# Reading a minibinder interface on ribosomal protein bL21

The target, bacterial large ribosomal subunit protein bL21: MFAVIKTGGKQYTVKEGDIFNVEKLEVEVGATHKFEEVLFISGDKQTAGSPFVKGASIDVEVLEHGKADRVYIFKKKRRKDYRKRQGHRQMFTKVKVVKING

The starting binder, a helical chain of 75 residues: ESLMDQFVRMYEKVYPRLDKRGLGIAGRFFKYDLQLQDEGLSRRERRRLEREARETMEEFMRHLRERGLWDLAQQ

The two are predicted to dock like this:
């Protein structure tokens, strides 16, 4: 059984027990969060919703918050400048799928 | 842009009108996407799953054309 969810403008195909990173959530580490924007649920009865599967949700446990590693900008025309950092670190929340409700 | 991003963009536009066959094809695509998340995949297994996912996407697109949904999927 798996589900496809939409959060932070991105889509994730997940099953129970999966650990993955999403856009930062304002939820404390150790707390449970519920994703309600479910695009698809597999299983004995495949379901899709418009725009989302009604009554479906995914319970996750928040494991940690963090910032992604900075991406170095490589400038071919200015070799000595290739180590100059131009990026913004993206904040993320690591979650574990506890239950798929559908 | 990943294959998943391309697929979901089409899927979101058409899924209220998909028939059972269309939903079945979409379910197969998402299952391949789930399988590709396995970090234990060998290089050969990964290439096979990627090929299967691309073929499934092509099947989905053909189905959309047969159903007259292609223009909607491209909006």
């Amino acid at each position: 059984m798996f589900a496809v969810i939409k959060t932070g403008g991105k889509q994730y195909t997940v099953k129970e027990g999966d650990i993955f990173n999403v856009e930062k959530l304002e939820v404390e580490v150790g707390a449970t969060h519920k994703f309600e924007e479910v695009l698809f649920i597999s299983g004995d009865k495949q379901t899709a919703g418009s725009p989302f599967v009604k009554g479906a949700s995914i319970d996750v446990e928040v494991l940690e918050h963090g910032k992604a590693d900075r991406v170095y900008i490589f400038k071919k025309k200015r070799r000595k400048d290739y180590r100059k950092r131009q990026g913004h670190r993206q904040m993320f929340t690591k979650v574990k799928v506890v239950k798929i409700n559908g | 842009e990943s294959l998943m991003d391309q697929f979901v963009r089409m899927y979101e536009k058409v899924y209220p009108r998909l028939d059972k066959r269309g939903l079945g094809i979409a379910g197969r695509f998402f299952k391949y996407d789930l399988q590709l998340q396995d970090e234990g995949l060998s290089r050969r297994e990964r290439r096979r799953l990627e090929r299967e996912a691309r073929e499934t996407m092509e099947e989905f697109m053909r189905h959309l054309r047969e159903r007259g949904l292609w223009d909607l999927a491209q909006q």

The site lay mainly on target strands, including Phe2, Val4, Thr13, Val14, Leu39 and Phe40, and reached the loop at Gly49 and Ser50. The binder met it with its first two helices. Every structure and binding effect here was computed, and none was measured. Each variant was built on, and compared with, the best design so far: the incumbent.

## 1. Position 63

We began with p.His63Arg in binder helix 3, where histidine had no lasting contact with the target. Predicted binding was essentially unchanged, so the starting design stayed. Arginine also remained outside the interface.

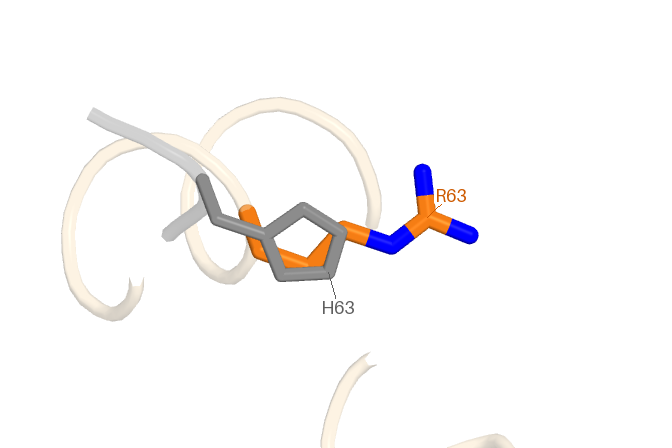
The p.His63Arg site, with the old side chain gray and the new one orange; target residues, blue in close-ups, are too distant to appear. Only one of the repeated predictions is pictured each time, with dashes for its possible hydrogen bonds; the text goes by what most predictions agree on, which may be fewer bonds.

## 2. Positions 26 and 27

Next came p.Ala26Val and p.Gly27Glu, together in helix 2. Ala26 had no regular partner, and Gly27 only grazed target Phe2 and Phe40. The pair was predicted to bind better and became the incumbent.

Val26 now rested on Phe40, while Glu27 lay against Phe2, Phe40 and Ser42 and hydrogen-bonded to Gln46. The larger side chains probably filled unused space, though this variant could not divide the credit.

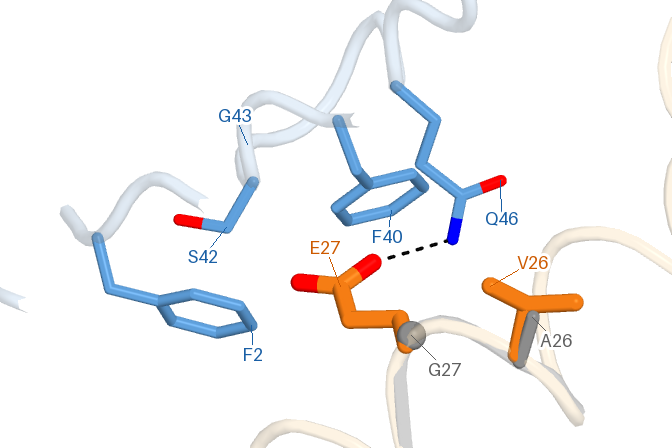
The p.Ala26Val and p.Gly27Glu sites beside target Phe2, Phe40, Ser42 and Gln46.

## 3. Position 31

In helix 2, p.Lys31Ser shortened a side chain that leaned on target Phe2. Predicted binding was stronger, and serine was carried forward. It still touched Phe2, and binder Leu23 gained contact with target Gln46. Perhaps a small residue let the helix settle, but the contacts offered no firm explanation.

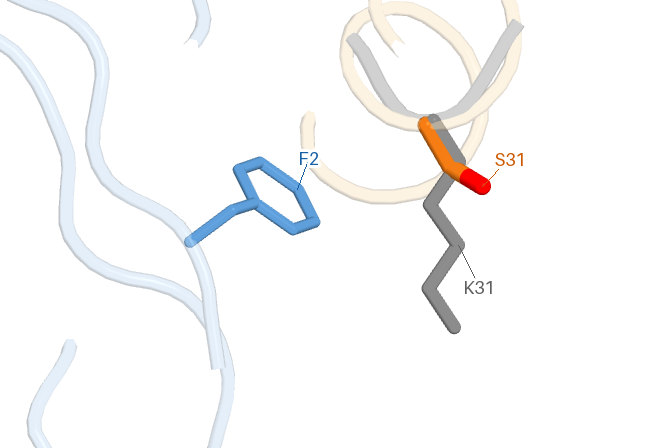
The p.Lys31Ser site beside target Phe2.

## 4. Positions 11 and 15

In helix 1, we come to p.Tyr11Phe with p.Tyr15Trp. Tyr11 lay against target Leu39 and Phe40 and hydrogen-bonded to the Leu39 backbone. Tyr15 covered Gly49, Ser50 and Pro51, bonding to the backbone of the first two.

The predicted effect was negative, and the pair was dropped. Phe11 kept its packing and added Ala48, while Trp15 lay along Ala48 to Ser50, but all those hydrogen bonds vanished. Either substitution could have been responsible.

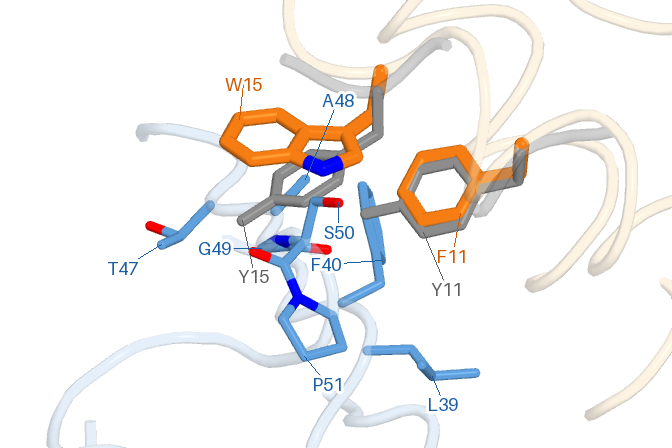
The p.Tyr11Phe and p.Tyr15Trp sites near target Leu39, Phe40 and Ala48 to Pro51.

## 5. Positions 11 and 15

The same two tyrosines, facing target Leu39 and the Gly49 loop, were replaced through p.Tyr11Phe and p.Tyr15Leu. This variant was predicted to bind worse and was set aside. Phe11 stayed against Leu39 and Phe40, and Leu15 touched Ala48 and Gly49, without backbone bonds. Both pairs lacked the Tyr11 hydroxyl, making its loss a plausible but unproven cause.

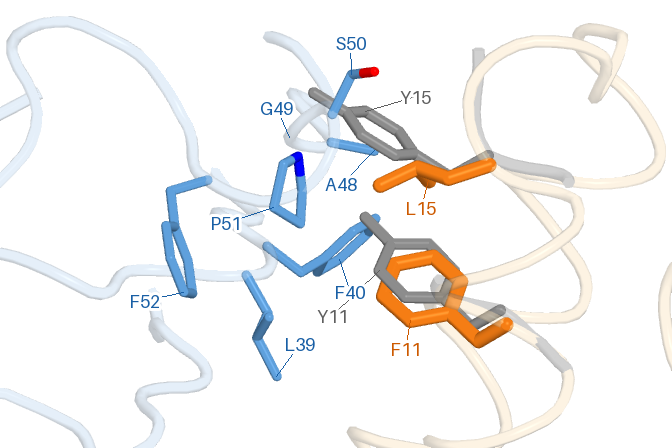
The p.Tyr11Phe and p.Tyr15Leu sites near target Leu39, Phe40 and Ala48 to Phe52.

## 6. Position 37

Gln37, in helix 2, hydrogen-bonded to the backbone of target Thr13. With p.Gln37Lys, predicted binding stayed about level, and the incumbent remained. Lysine lay against Thr13 without the bond, suggesting that the bond contributed little.

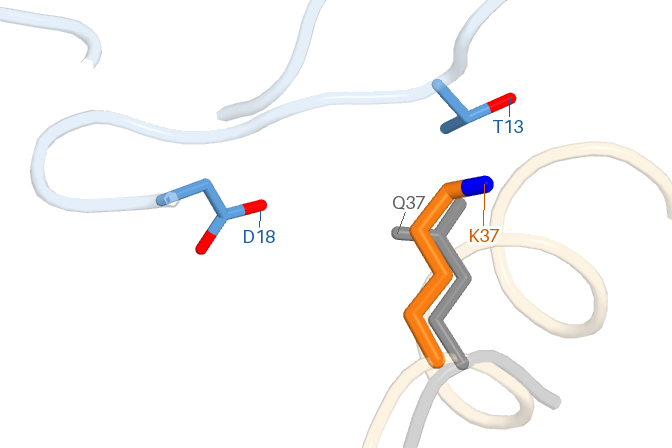
The p.Gln37Lys site with target Thr13 and Asp18.

## 7. Position 33

One helical turn away, p.Asp33Asn removed the charge from a residue hydrogen-bonded to target Thr13. Predicted binding was weaker, so aspartate stayed. Asparagine only brushed Thr13. The two are similar in size, so the likely difference was that a carboxylate accepts a hydrogen bond more strongly than an amide.

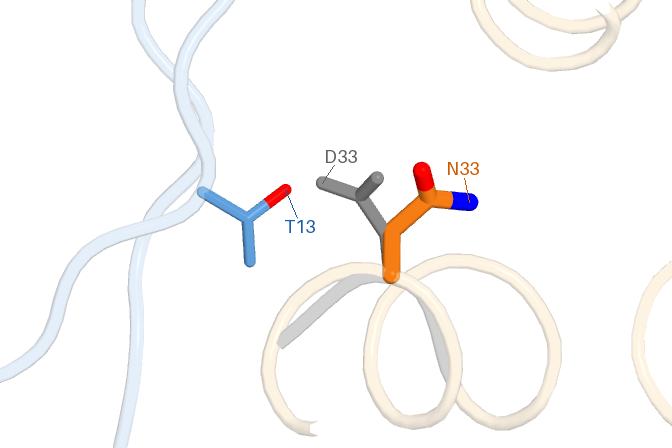
The p.Asp33Asn site beside target Thr13.

## 8. Position 34

Leu34, in helix 2, nestled against target Phe2, Thr13 and Val14. The variant carrying p.Leu34Asp was predicted to bind far worse and was discarded. It could not be placed reliably on the target. Presumably, a charge on this largely nonpolar patch would have shed water with little in return.

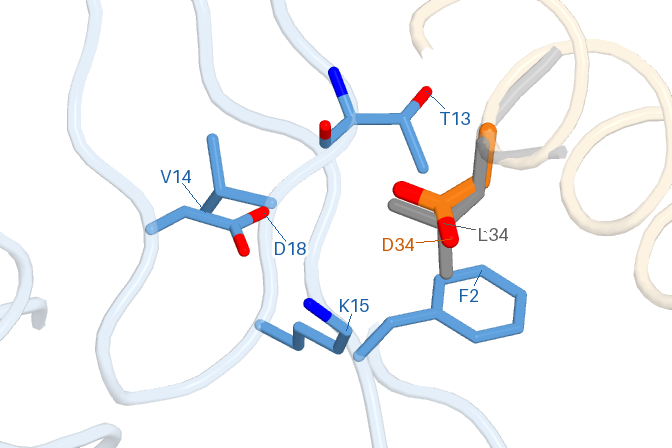
The p.Leu34Asp variant laid onto the incumbent's pose, near target Phe2, Thr13 and Val14.

## 9. Positions 27 and 34

Here p.Glu27Trp accompanied p.Leu34Ser. Glu27 had touched target Phe2, Phe40 and Ser42 and bonded to the Gly43 backbone; Leu34 had covered Phe2, Thr13 and Val14. The predicted effect was strongly negative, and neither was kept.

Trp27 retained only Phe40 and Ser42, Ser34 retained only Phe2, and binder Gln37 lost its hydrogen bond. Helix 2 seemed to loosen at both positions, so neither could take the blame alone.

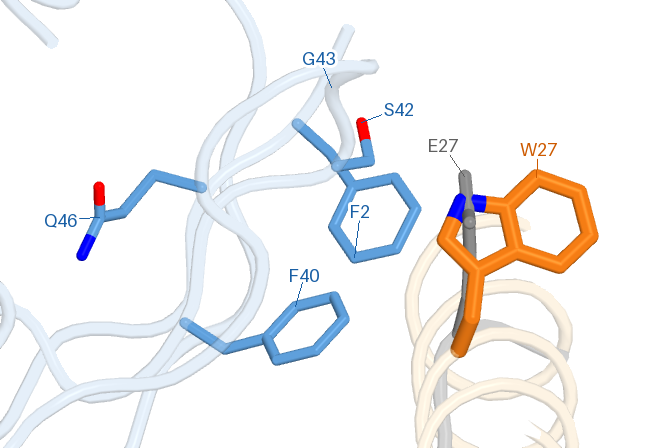
The p.Glu27Trp site with target Phe2, Phe40, Ser42, Gly43 and Gln46.

## 10. Position 30

With p.Phe30Thr, we turn to the helix 2 ring that sat among target Phe2, Val4 and Phe40. Predicted binding was much weaker, and phenylalanine stayed. No dependable arrangement of the complex emerged. A short, polar threonine probably could not fill this hydrophobic cluster.

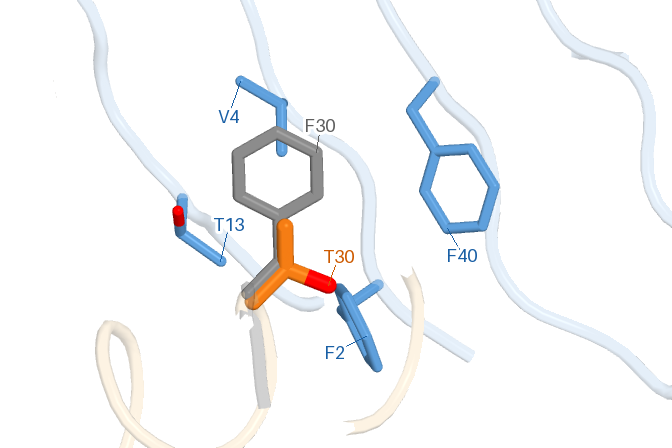
The p.Phe30Thr site among target Phe2, Val4, Thr13 and Phe40.

## 11. Position 34

The substitution p.Leu34Val put a shorter hydrophobic residue where leucine met target Phe2, Thr13 and Val14. It was predicted to bind worse and was not adopted. Valine touched Phe2, Thr13 and Lys15 but missed Val14, suggesting that reach mattered alongside hydrophobicity. Valine also suits helices less well.

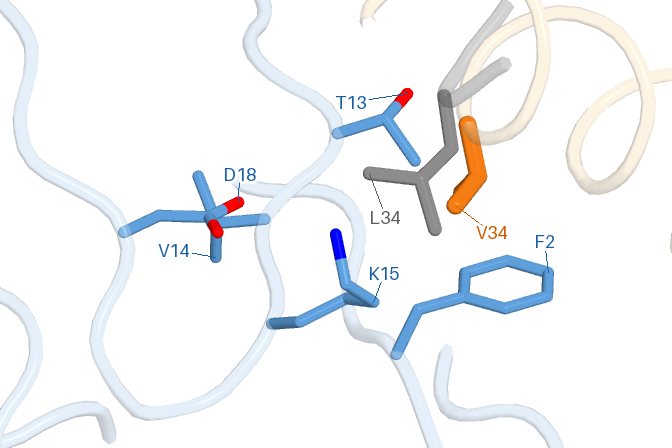
The p.Leu34Val site near target Phe2, Thr13, Val14 and Lys15.

## 12. Position 30

What about p.Phe30Tyr, which added one hydroxyl to the ring contacting target Phe2, Val4 and Phe40? The predicted effect was strongly negative, leaving the incumbent in place.

Tyr30 kept Phe2 and Val4 and hydrogen-bonded to Gln11, but lost Phe40. Binder Tyr11 and Glu12 also lost their packing against target Leu39. Accommodating the hydroxyl apparently disturbed the fit more than a new bond could repay.

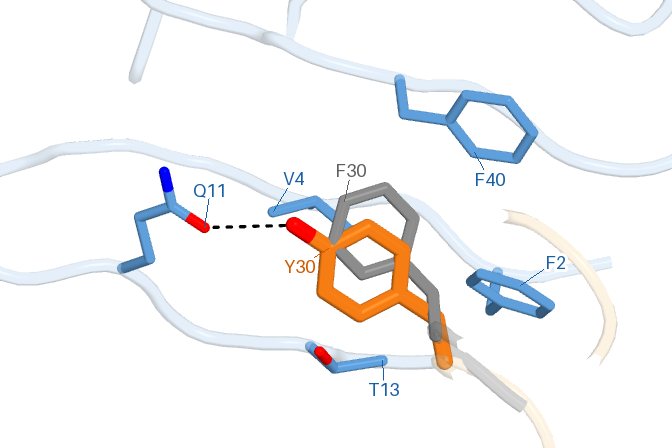
The p.Phe30Tyr site among target Phe2, Val4, Gln11 and Phe40.

## 13. Position 34

Through p.Leu34Tyr, a ring replaced the leucine facing target Phe2, Thr13 and Val14. Predicted binding was comparable, and leucine was retained. Tyrosine gave up Phe2 but kept Thr13 and Val14, reached Lys15 and hydrogen-bonded to Asp18. Its broad surface and new bond may have offset the loss.

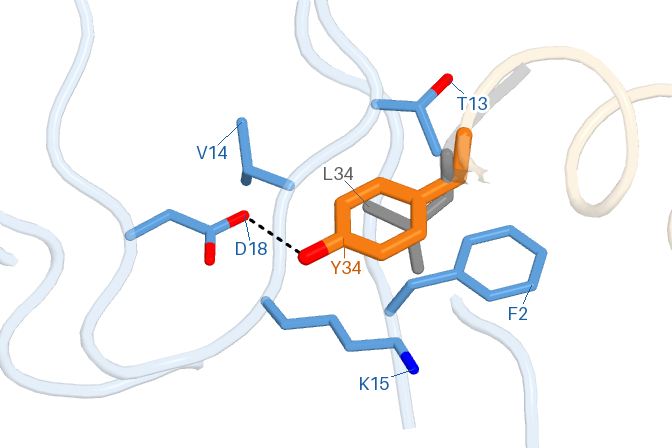
The p.Leu34Tyr site near target Phe2, Thr13, Val14, Lys15 and Asp18.

## 14. Position 15

Back in helix 1, p.Tyr15Ala removed the ring that covered target Gly49 to Pro51 and bonded to the loop's backbone. This variant was predicted to bind better and became the incumbent.

Alanine only skimmed Ala48 and Gly49, but its neighbours gained: binder Tyr11 reached Ala48 and bonded to the Gly49 backbone, and binder Pro16 met Ser50. Removing bulk probably let the loop approach. The Tyr15 bonds were evidently dispensable, adding suspicion to p.Tyr11Phe in the earlier pairs.

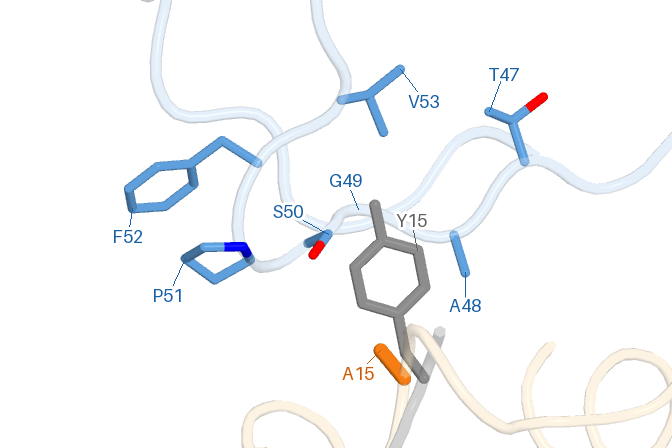
The p.Tyr15Ala site beside target Thr47 to Val53.

## 15. Position 5

The substitution p.Asp5His altered a helix 1 residue that had only glancing contact with target Gln11. The predicted effect was neutral, and aspartate stayed. Histidine was just as peripheral, which probably explained the indifference.

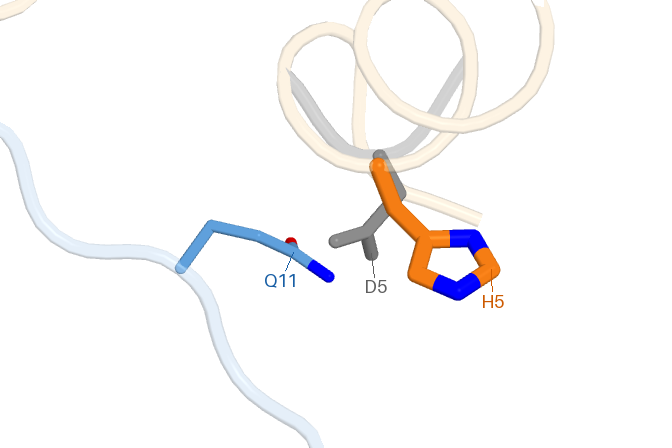
The p.Asp5His site near target Gln11.

## 16. Position 37

On the new incumbent, p.Gln37Lys again replaced the glutamine bonded to the backbone of target Thr13. Predicted binding hardly moved, and glutamine remained. Lysine once more traded the bond for simple contact with Thr13, apparently an even exchange.

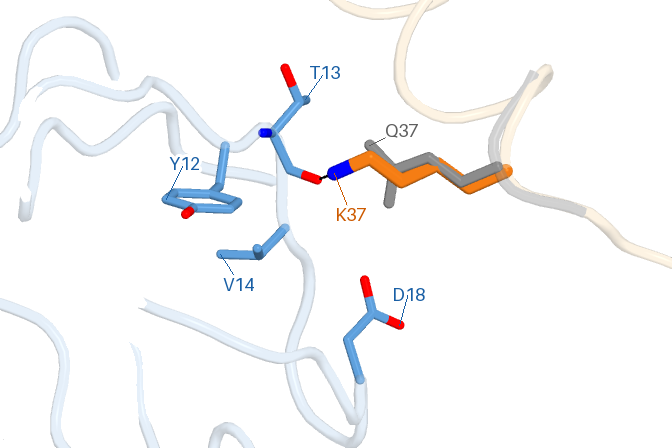
The p.Gln37Lys site with target Tyr12, Thr13, Val14 and Asp18.

## 17. Position 69

In helix 4, p.Leu69Ile changed a residue with no persistent target partner. The variant was predicted to bind about equally well and was not taken forward. Isoleucine also stayed clear of the target, as might be expected of so conservative a swap.

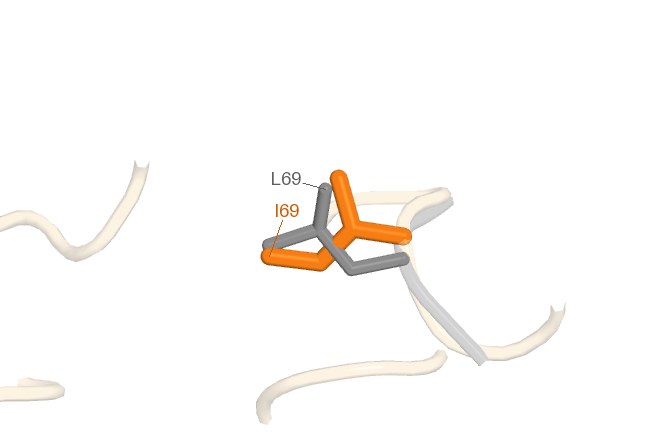
The p.Leu69Ile site, with no target residue close enough to draw.

## 18. Position 37

With p.Gln37Val, a short nonpolar side chain replaced the hydrogen-bond partner of the target's Thr13 backbone. Predicted binding was similar, so the incumbent held. Valine made no sustained target contact, suggesting that even touching Thr13 was optional from here.

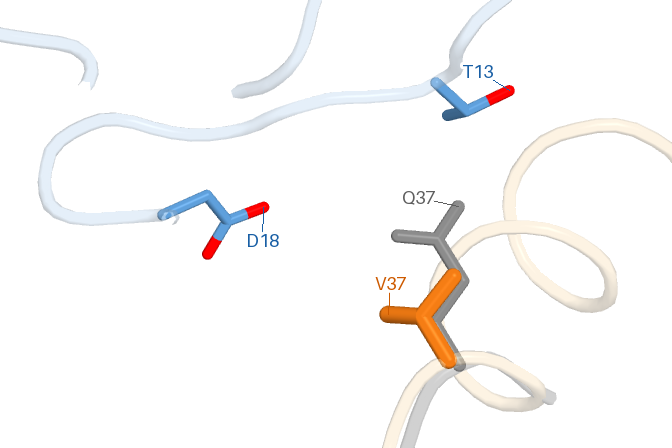
The p.Gln37Val site with target Thr13 and Asp18.

## 19. Position 26

The substitution p.Val26Ser made the residue resting on target Phe40 smaller and polar. The predicted effect was neutral, and valine stayed. Serine lost that contact, while binder Leu23 met target Ala48 and Tyr11 lost its Gly49 bond. This tolerance pointed to Glu27 as the likelier source of the gain in variant 2, although it was never introduced alone.

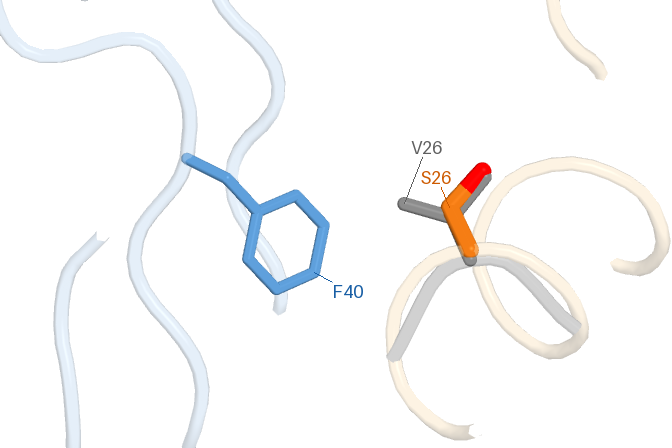
The p.Val26Ser site beside target Phe40.

## What the predictions favor

The best design was variant 14, carrying p.Tyr15Ala, p.Ala26Val, p.Gly27Glu and p.Lys31Ser. It was predicted to bind far better than the start, with a confidently modelled interface.

Its sequence: ESLMDQFVRMYEKVAPRLDKRGLGIVERFFSYDLQLQDEGLSRRERRRLEREARETMEEFMRHLRERGLWDLAQQ

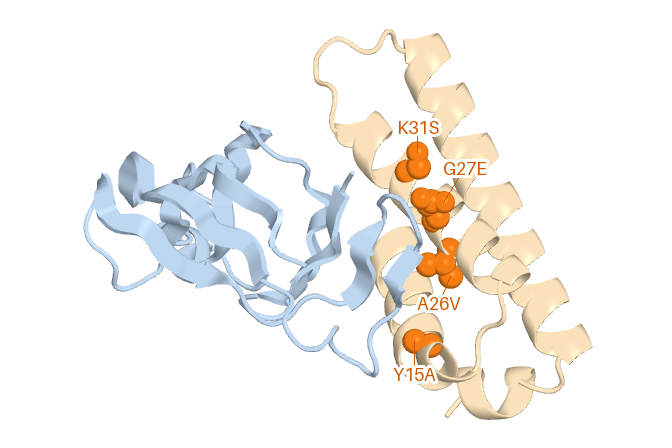
The final complex, with the target pale blue, the binder pale orange and side chains that differ from the start as orange spheres.

The predictions favored a hydrophobic centre: binder Phe30 against target Phe2, Val4 and Phe40, with a residue at 34 large enough to reach Val14, either leucine or tyrosine. Around it, they favored Asp33 bonded to Thr13 and, less certainly, Glu27 near Ser42 and Gln46 and Tyr11 bonded to the Leu39 and Gly49 backbone. Binder Glu12 formed a salt bridge with target Lys6 but was never varied.

Small residues were preferred at binder positions 15 and 31, while 5, 26, 37, 63 and 69 tolerated the substitutions tried. The changes to avoid, by these predictions, were shrinking or adding a hydroxyl to Phe30, placing a short or negatively charged residue at 34, and neutralizing Asp33.